Interface edits in a minibinder against an EfeO-type cupredoxin-like protein

The target is an EfeO-type cupredoxin-like domain-containing protein from Halobacteriovorax, or possibly one domain of it. The site is a surface of strands with exposed hydrophobic and polar side chains, bordered by loops.

Target sequence: MMAFNSYSLEDTYLQGEKFDNPERLQSVIVTHEGFYPKVIQLFSGETLRLFVTSTTNKPSCLTIPQKSIFLSANKGQVTESTVVFPRPGVYEVNCPVGGIKGKIVVQEHPLVRRERIRREIASEKRVKIWRPRDE

Starting binder, 72 residues: SDEAEDKAIAKVFKAKYQNDLKTAEEYREFVDEAVKFLRENGLDELAEIVEKLFNAFGQHIFPDELAEEEEG

Backbone model:
Amino acid sequence: MMAFNSYSLEDTYLQGEKFDNPERLQSVIVTHEGFYPKVIQLFSGETLRLFVTSTTNKPSCLTIPQKSIFLSANKGQVTESTVVFPRPGVYEVNCPVGGIKGKIVVQEHPLVRRERIRREIASEKRVKIWRPRDE
Amino acid sequence: SDEAEDKAIAKVFKAKYQNDLKTAEEYREFVDEAVKFLRENGLDELAEIVEKLFNAFGQHIFPDELAEEEEG
Repeated sequence: MMAFNSYSLEDTYLQGEKFDNPERLQSVIVTHEGFYPKVIQLFSGETLRLFVTSTTNKPSCLTIPQKSIFLSANKGQVTESTVVFPRPGVYEVNCPVGGIKGKIVVQEHPLVRRERIRREIASEKRVKIWRPRDE
Repeated sequence: SDEAEDKAIAKVFKAKYQNDLKTAEEYREFVDEAVKFLRENGLDELAEIVEKLFNAFGQHIFPDELAEEEEG
């Protein structure tokens, strides 16, 4: 049953990130005034696990358009979801129904930054050693 | 009112964020205190909603210790 055919690049990339990255947990309440909390912070590569409910009588939602995430938010009902943010950035969270907005701020993980700096140093040494030989 | 609910939710989430709840006992106590706070402020429906939310969260973190198994 196991095939050693390479996964697609996209599939392999997603699987590796899930196995290597810690899970960040966040409870969210949707209200008439907006999301609580309004800002969620995490590091790149983390998996965000959301627990979402609502205090409003009208059906509401939590969406992350850049991740194609849509969660229903119904009064007193808890909806769960997970999503991975491999790249740093600011991701909009919203619900168009109520015009409410929030954001997810993703920062570069310190360990990823250390590895990037290490590779940059090694790359500089390679360029420094290189000599043209066509003369 | 909606304003009172928003302020109470903000206090509860600020307290949750600021506390380092490392054990199931600490978490259970926090939830109980949050629910009590909300009920003392006349926000019984909100207290129920918050309790369900935080229990679901807690059961994910401490699955063996916060599971709801109460049958008489």

All structures and binding outcomes here are predictions, with no experimental measurement behind them.

At the start, binder helix 1 lays I9, A10 and F13 over the patch around target I29 and Y36. Helix 3 runs from target K75, across F51 and V78, to L25 and E23. Each step edits the binder and is compared with the reference, the best design so far.

Step 1. D6E+K16H alters helix 1, where D6 lies against the like-charged target E33 and K16 grazes target S27. The binder is now predicted to bind much more readily. E6 stays near E33, H16 still grazes S27, and binder D2 gains a hydrogen bond to target H32 while also approaching E33. That bond may contribute, but neither edit is isolated. Both enter the reference.

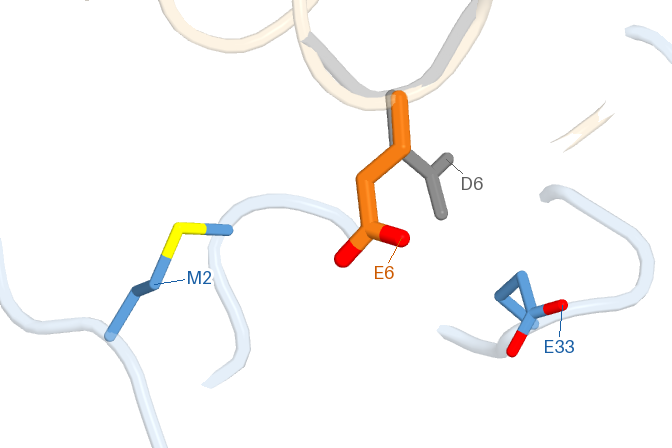
D6E near target M2 and E33, with the old side chain gray, the new one orange and target residues blue. In every panel, a dashed line is a polar contact in that particular model; the description keeps to bonds found in a majority of the models.

Step 2. I49V+L53K alters helix 3, where I49 touches target T53, T55 and K75, and L53 sits among target S27, I29, F51, T53 and V78. Introducing the pair is expected to lower binding sharply. No reliable bound arrangement emerges. Burying a lysine charge in a largely nonpolar patch is a likely cause, although the shorter valine may add to it. The reference stands.

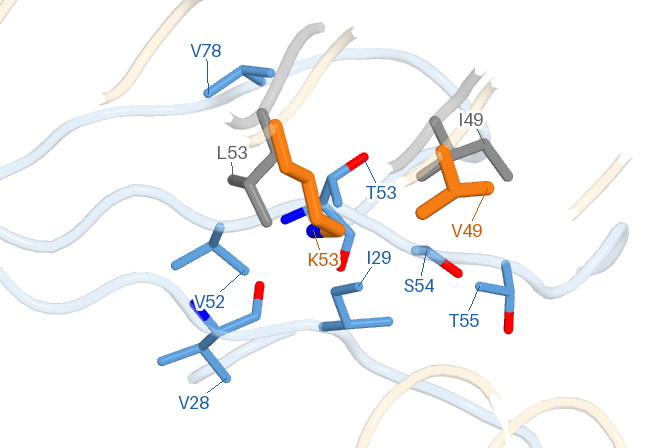
I49V+L53K laid onto the reference pose, among target I29, T53, T55 and V78.

Step 3. F13Y+K14R+K52L+A56F spans both helices. F13 contacts target S27, I29, Y36 and P37, K14 has no steady partner, K52 skims target G76 and V78, and A56 meets target F51 and V78. The set is predicted to be roughly affinity-neutral. Y13 adds hydrogen bonds to target S27, L52 rests on G76, and F56 keeps the alanine's partners. Binder E6 gains hydrogen bonds to target T31 and Y36, while Y17 and I49 lose packing against target Q26 and T53, respectively. Gains and losses may cancel, and none of the edits is kept.

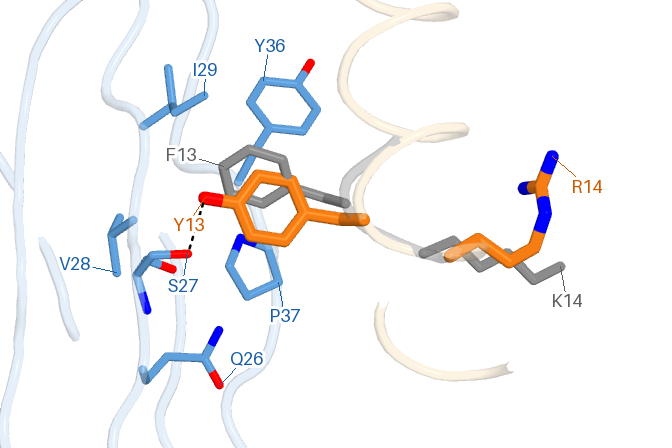
F13Y+K14R with target S27, I29, Y36 and P37.

Step 4. Here I61V is examined, at a helix 3 residue that leans on target L25. Computed binding is diminished by it. Valine, one carbon smaller, scarcely reaches L25, which suggests that this position needs a longer side chain. The edit is dropped.

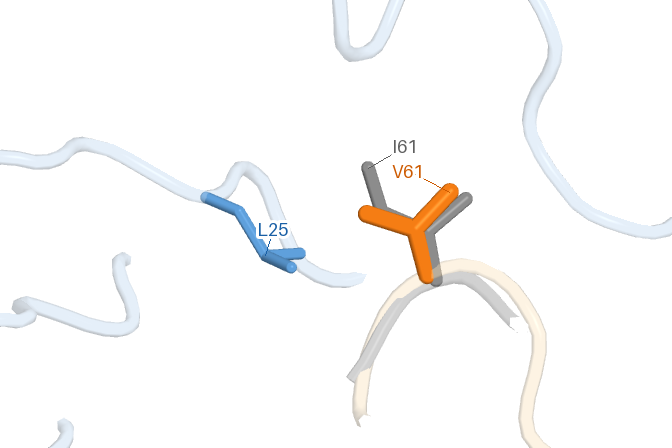
I61V beside target L25.

Step 5. A10G+F54I changes a helix 1 alanine resting on target Y36 and a helix 3 phenylalanine that only brushes target S27. The pair greatly weakens predicted binding. G10 hardly meets Y36, I54 has no steady target contact, and binder Y17 loses its packing on target Q26. Glycine may loosen the helix, and the β-branched isoleucine may fit the binder's fold poorly, but their shares are unresolved. Neither is kept.

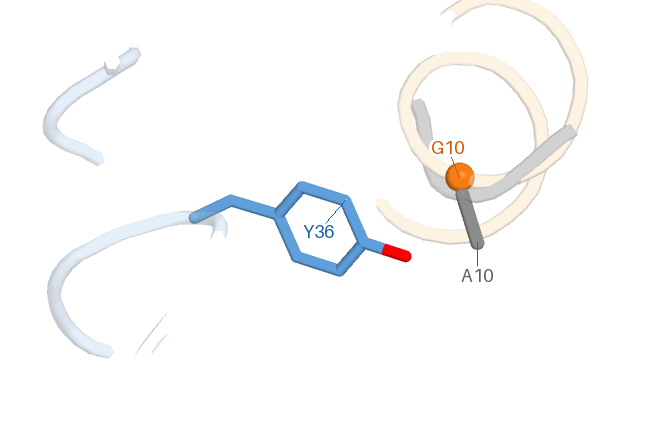
A10G beside target Y36.

Step 6. Y17I replaces a helix 1 tyrosine that lies against target Q26 and hydrogen-bonds to both Q26 and the S27 backbone. The edit hurts modelled binding. Isoleucine retains only a glancing contact with Q26, and its side chain cannot form hydrogen bonds. That loss probably outweighs a new contact between binder I49 and target G76. The reference is unchanged.

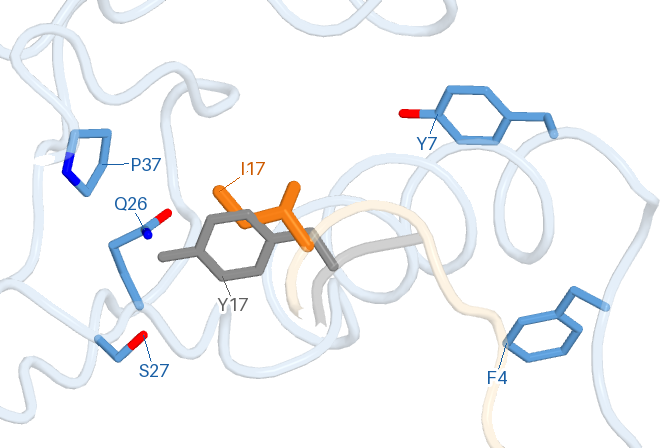
Y17I near target Q26, S27 and P37.

Step 7. F13M exchanges the helix 1 ring covering target S27, I29, Y36 and P37 for a flexible chain. The binder is now predicted to bind more readily. The pose shifts, and M13 reaches target V28 in place of P37. Binder H16 gains a hydrogen bond to target S27 and I49 meets target G76, while binder D2 and Y17 lose their bonds to H32 and Q26. Methionine plausibly conforms to the strand surface better than a rigid ring. F13M is carried forward.

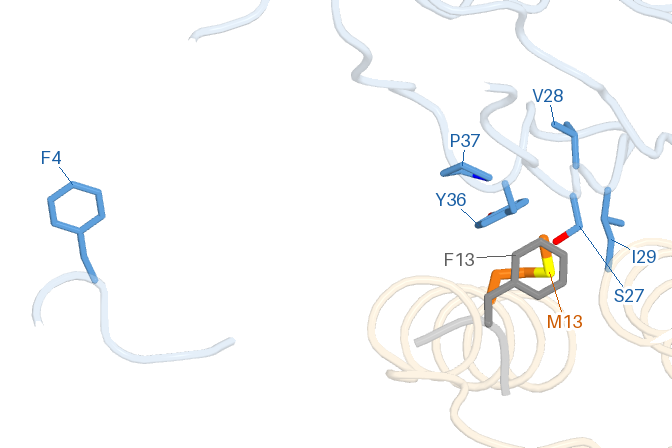
F13M among target S27, V28, I29, Y36 and P37.

Step 8. E6N removes a helix 1 negative charge that lies against target E33. Introducing it is expected to leave binding about the same. N6 hydrogen-bonds to E33 and touches target Y36. Because this apparently better pairing brings no clear gain, the repulsion probably costs little. The reference retains E6.

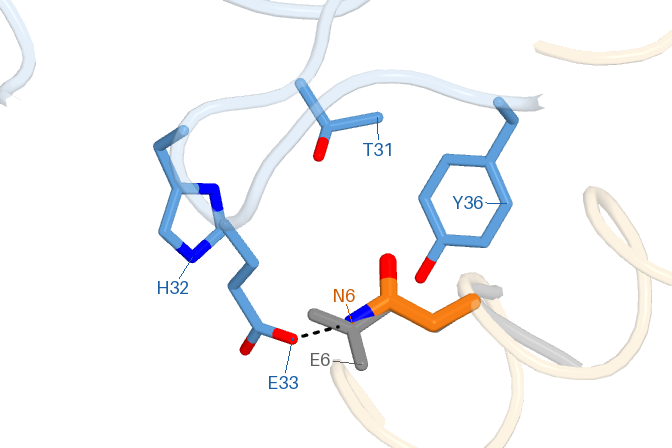
E6N with target T31, H32, E33 and Y36.

Step 9. E6P+F37L+L53N+H60R affects three helices. E6 adjoins target E33, F37 in helix 2 has no steady target contact, and L53 fills the patch around target I29, F51 and V78. H60 hydrogen-bonds to target E23 and R49 and lies over L25 and F51. The set is predicted to be strongly affinity-reducing. The binder cannot be placed with confidence. A polar residue at 53 and a proline in helix 1 are plausible causes, though no edit can be singled out. All are discarded.

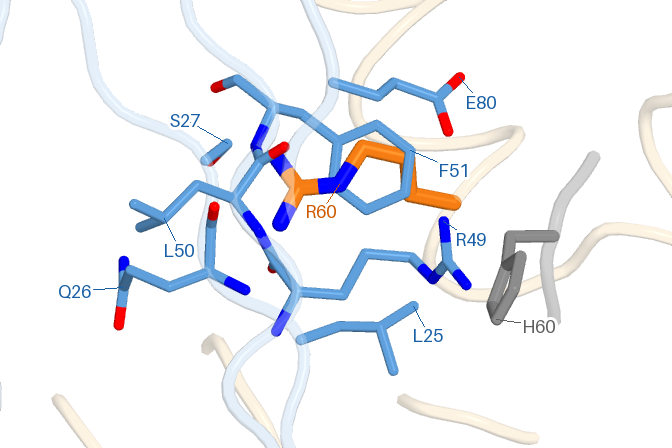
H60R laid onto the reference pose, near target L25, R49 and F51.

Step 10. Here M13Y is examined, at the methionine spanning target S27, V28, I29 and Y36. Predicted binding is greatly diminished by it. Y13 hydrogen-bonds to the target backbone at S27, V28 and Y36, and binder Y17 regains its bond to Q26, but the pose shifts and binder H16 loses its bond to S27. The contacts alone do not explain so large a drop. The ring may prevent the seating that methionine allows, which would fit the neutral result of step 3, where tyrosine replaces another ring. M13 stays.

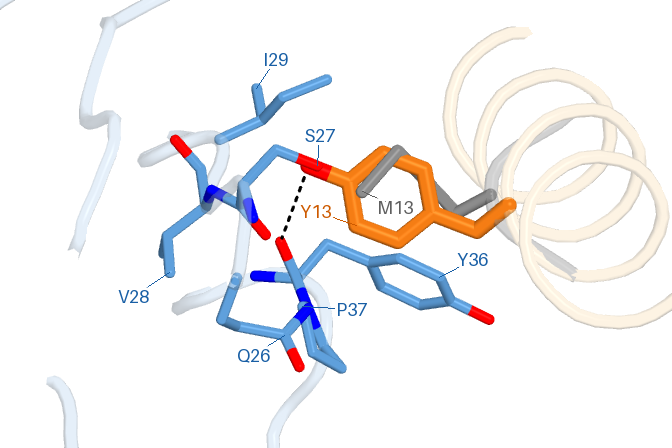
M13Y among target S27, V28, I29, Y36 and P37.

Step 11. E6P+E45D+L53N+E69A changes the neighbor of target E33, the helix 3 salt bridge to target K75, the leucine over target I29 and F51, and a helix 4 residue with no steady target contact. The combination severely weakens computed binding. No dependable complex is obtained. E6P and L53N recur from step 9, and step 2 also makes position 53 polar, so loss of the leucine is the simplest common explanation. The reference stands.

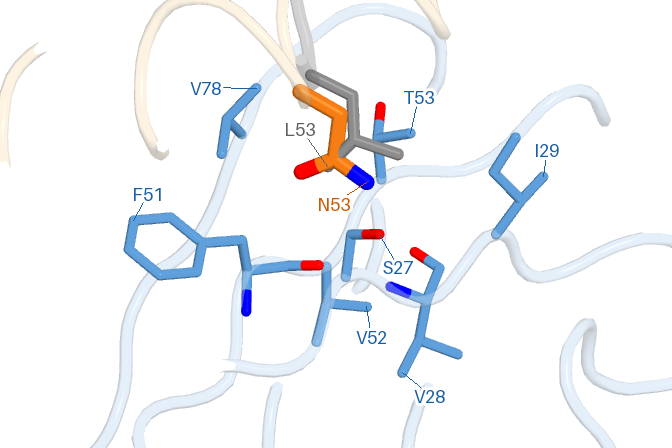
L53N laid onto the reference pose, among target S27, I29, F51, T53 and V78.

Step 12. Y17Q+H60R+I61K+E69A changes Y17, which rests on target Q26, and H60, which bonds to target E23 and R49. It also replaces I61, against target L25, and the noncontacting E69. Together the edits help predicted binding. In a shifted pose, Q17 touches target P37 and hydrogen-bonds to the V39 backbone. R60 forms a salt bridge with target E23 and still covers L25 and F51, despite the like-charged R49 nearby. K61 maintains the L25 contact, A69 makes none, and the bond from binder H16 to target S27 is lost. The new polar pairings may account for the gain, but none is tested alone. All four edits join the reference.

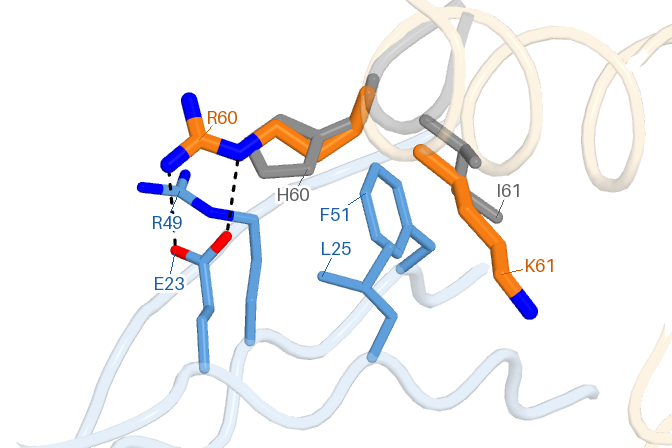
H60R+I61K with target E23, L25, R49 and F51.

Step 13. F54N replaces the helix 3 phenylalanine that only skims target S27. The binder is now predicted to bind far less readily. N54 has no steady target contact, and binder E6, M13 and F57 lose contact with target Y36, V28 and Q26, respectively. Losses on both helices suggest that a hydrophobic residue at 54 supports the shape of the binding face. The edit is rejected.

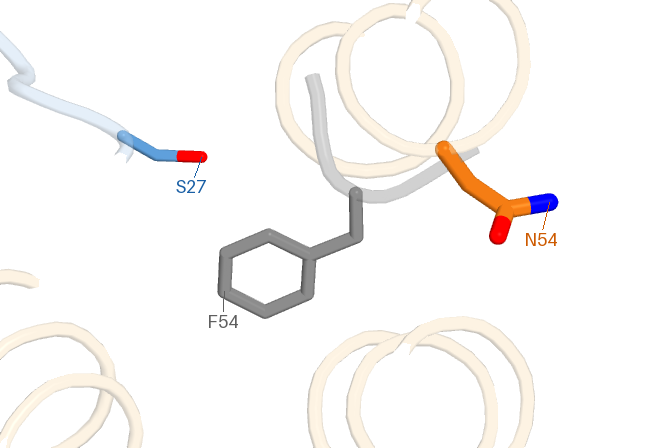
F54N near target S27.

Step 14. M13V+F57V shrinks M13, over target S27, V28, I29 and Y36, and the helix 3 residue F57, over target L25, Q26 and F51. Introducing both is expected to leave binding essentially intact. V13 touches target I29, Y36 and P37, and V57 retains L25 and F51. Binder Q17 loses its backbone bond, but H16 and I49 recover contacts with target S27 and T53, perhaps compensating. The pair is not adopted.

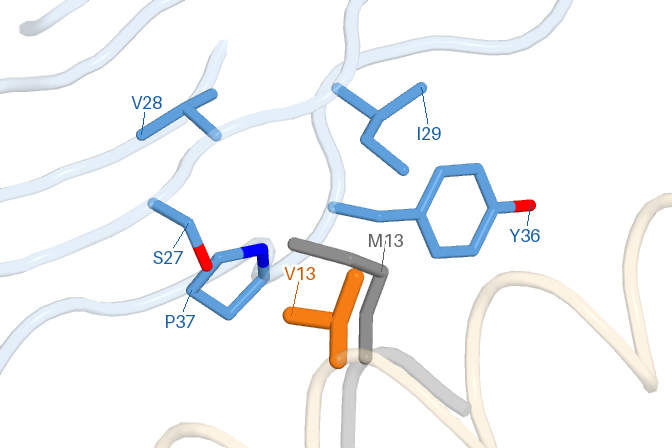
M13V among target S27, V28, I29, Y36 and P37.

Step 15. A56R lengthens the helix 3 residue facing target F51 and V78. It is predicted to be about affinity-neutral. R56 keeps both contacts and adds a salt bridge to target E80, whose benefit may be offset by the cost of desolvating and ordering the arginine. A56 remains.

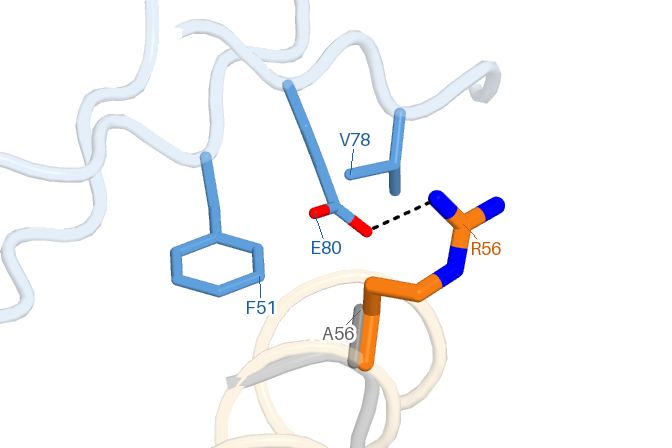
A56R with target F51, V78 and E80.

Step 16. Here V12I+F54L is examined; V12 in helix 1 has no steady target contact, and F54 grazes target S27. Modelled binding is largely unaffected. I12 stays clear of the target and L54 still grazes S27, while binder I49 and K52 pick up target T53 and V78. Leucine probably supplies internal support that asparagine cannot. Neither edit is retained.

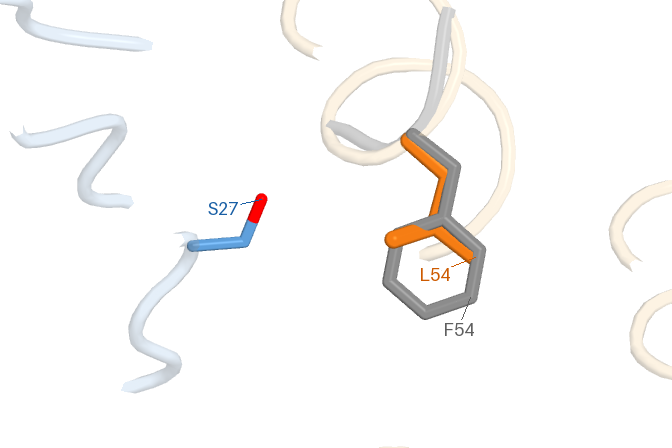
F54L near target S27.

The best design is the reference from step 12, D6E+F13M+K16H+Y17Q+H60R+I61K+E69A, which is predicted to bind far better than the start and has a confidently modelled interface.

Final sequence: SDEAEEKAIAKVMKAHQQNDLKTAEEYREFVDEAVKFLRENGLDELAEIVEKLFNAFGQRKFPDELAEAEEG

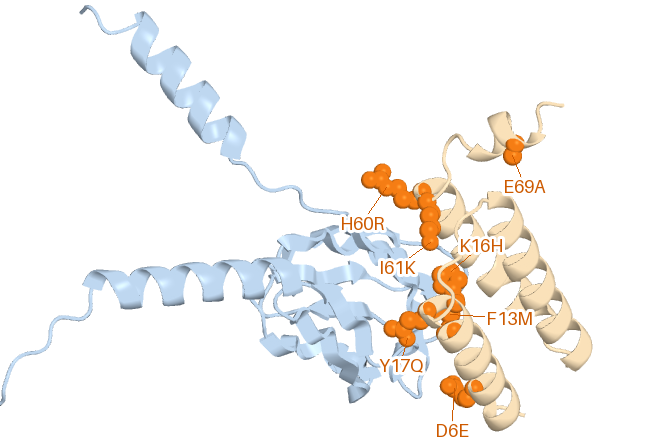
The final complex, with the target pale blue, the binder pale orange and side chains that differ from the start as orange spheres.

The predictions favor a hydrophobic center with polar partners at its edges. On helix 1, I9, A10 and M13 cover the patch around target I29 and Y36. Position 13 does better with methionine than with either aromatic ring tried, and valine is tolerated alongside F57V. On helix 3, I49, L53, A56 and F57 cover the surface from target T55 through V78 and F51 to L25, with position 56 accepting larger side chains. Position 54 appears to need phenylalanine or leucine despite its marginal target contact.

At the edges, the favored design pairs binder E45 with target K75 and binder R60 with target E23. It has hydrogen-bonding side chains at 6 and 17, and one long enough at 61 to reach target L25. The predictions argue against polar residues at 53 or 54, isoleucine at 17 and valine at 61, and less certainly against proline or glycine within helix 1. Extra hydrogen bonds or salt bridges do not by themselves ensure better predicted binding, so the hydrophobic fit is the first thing to preserve.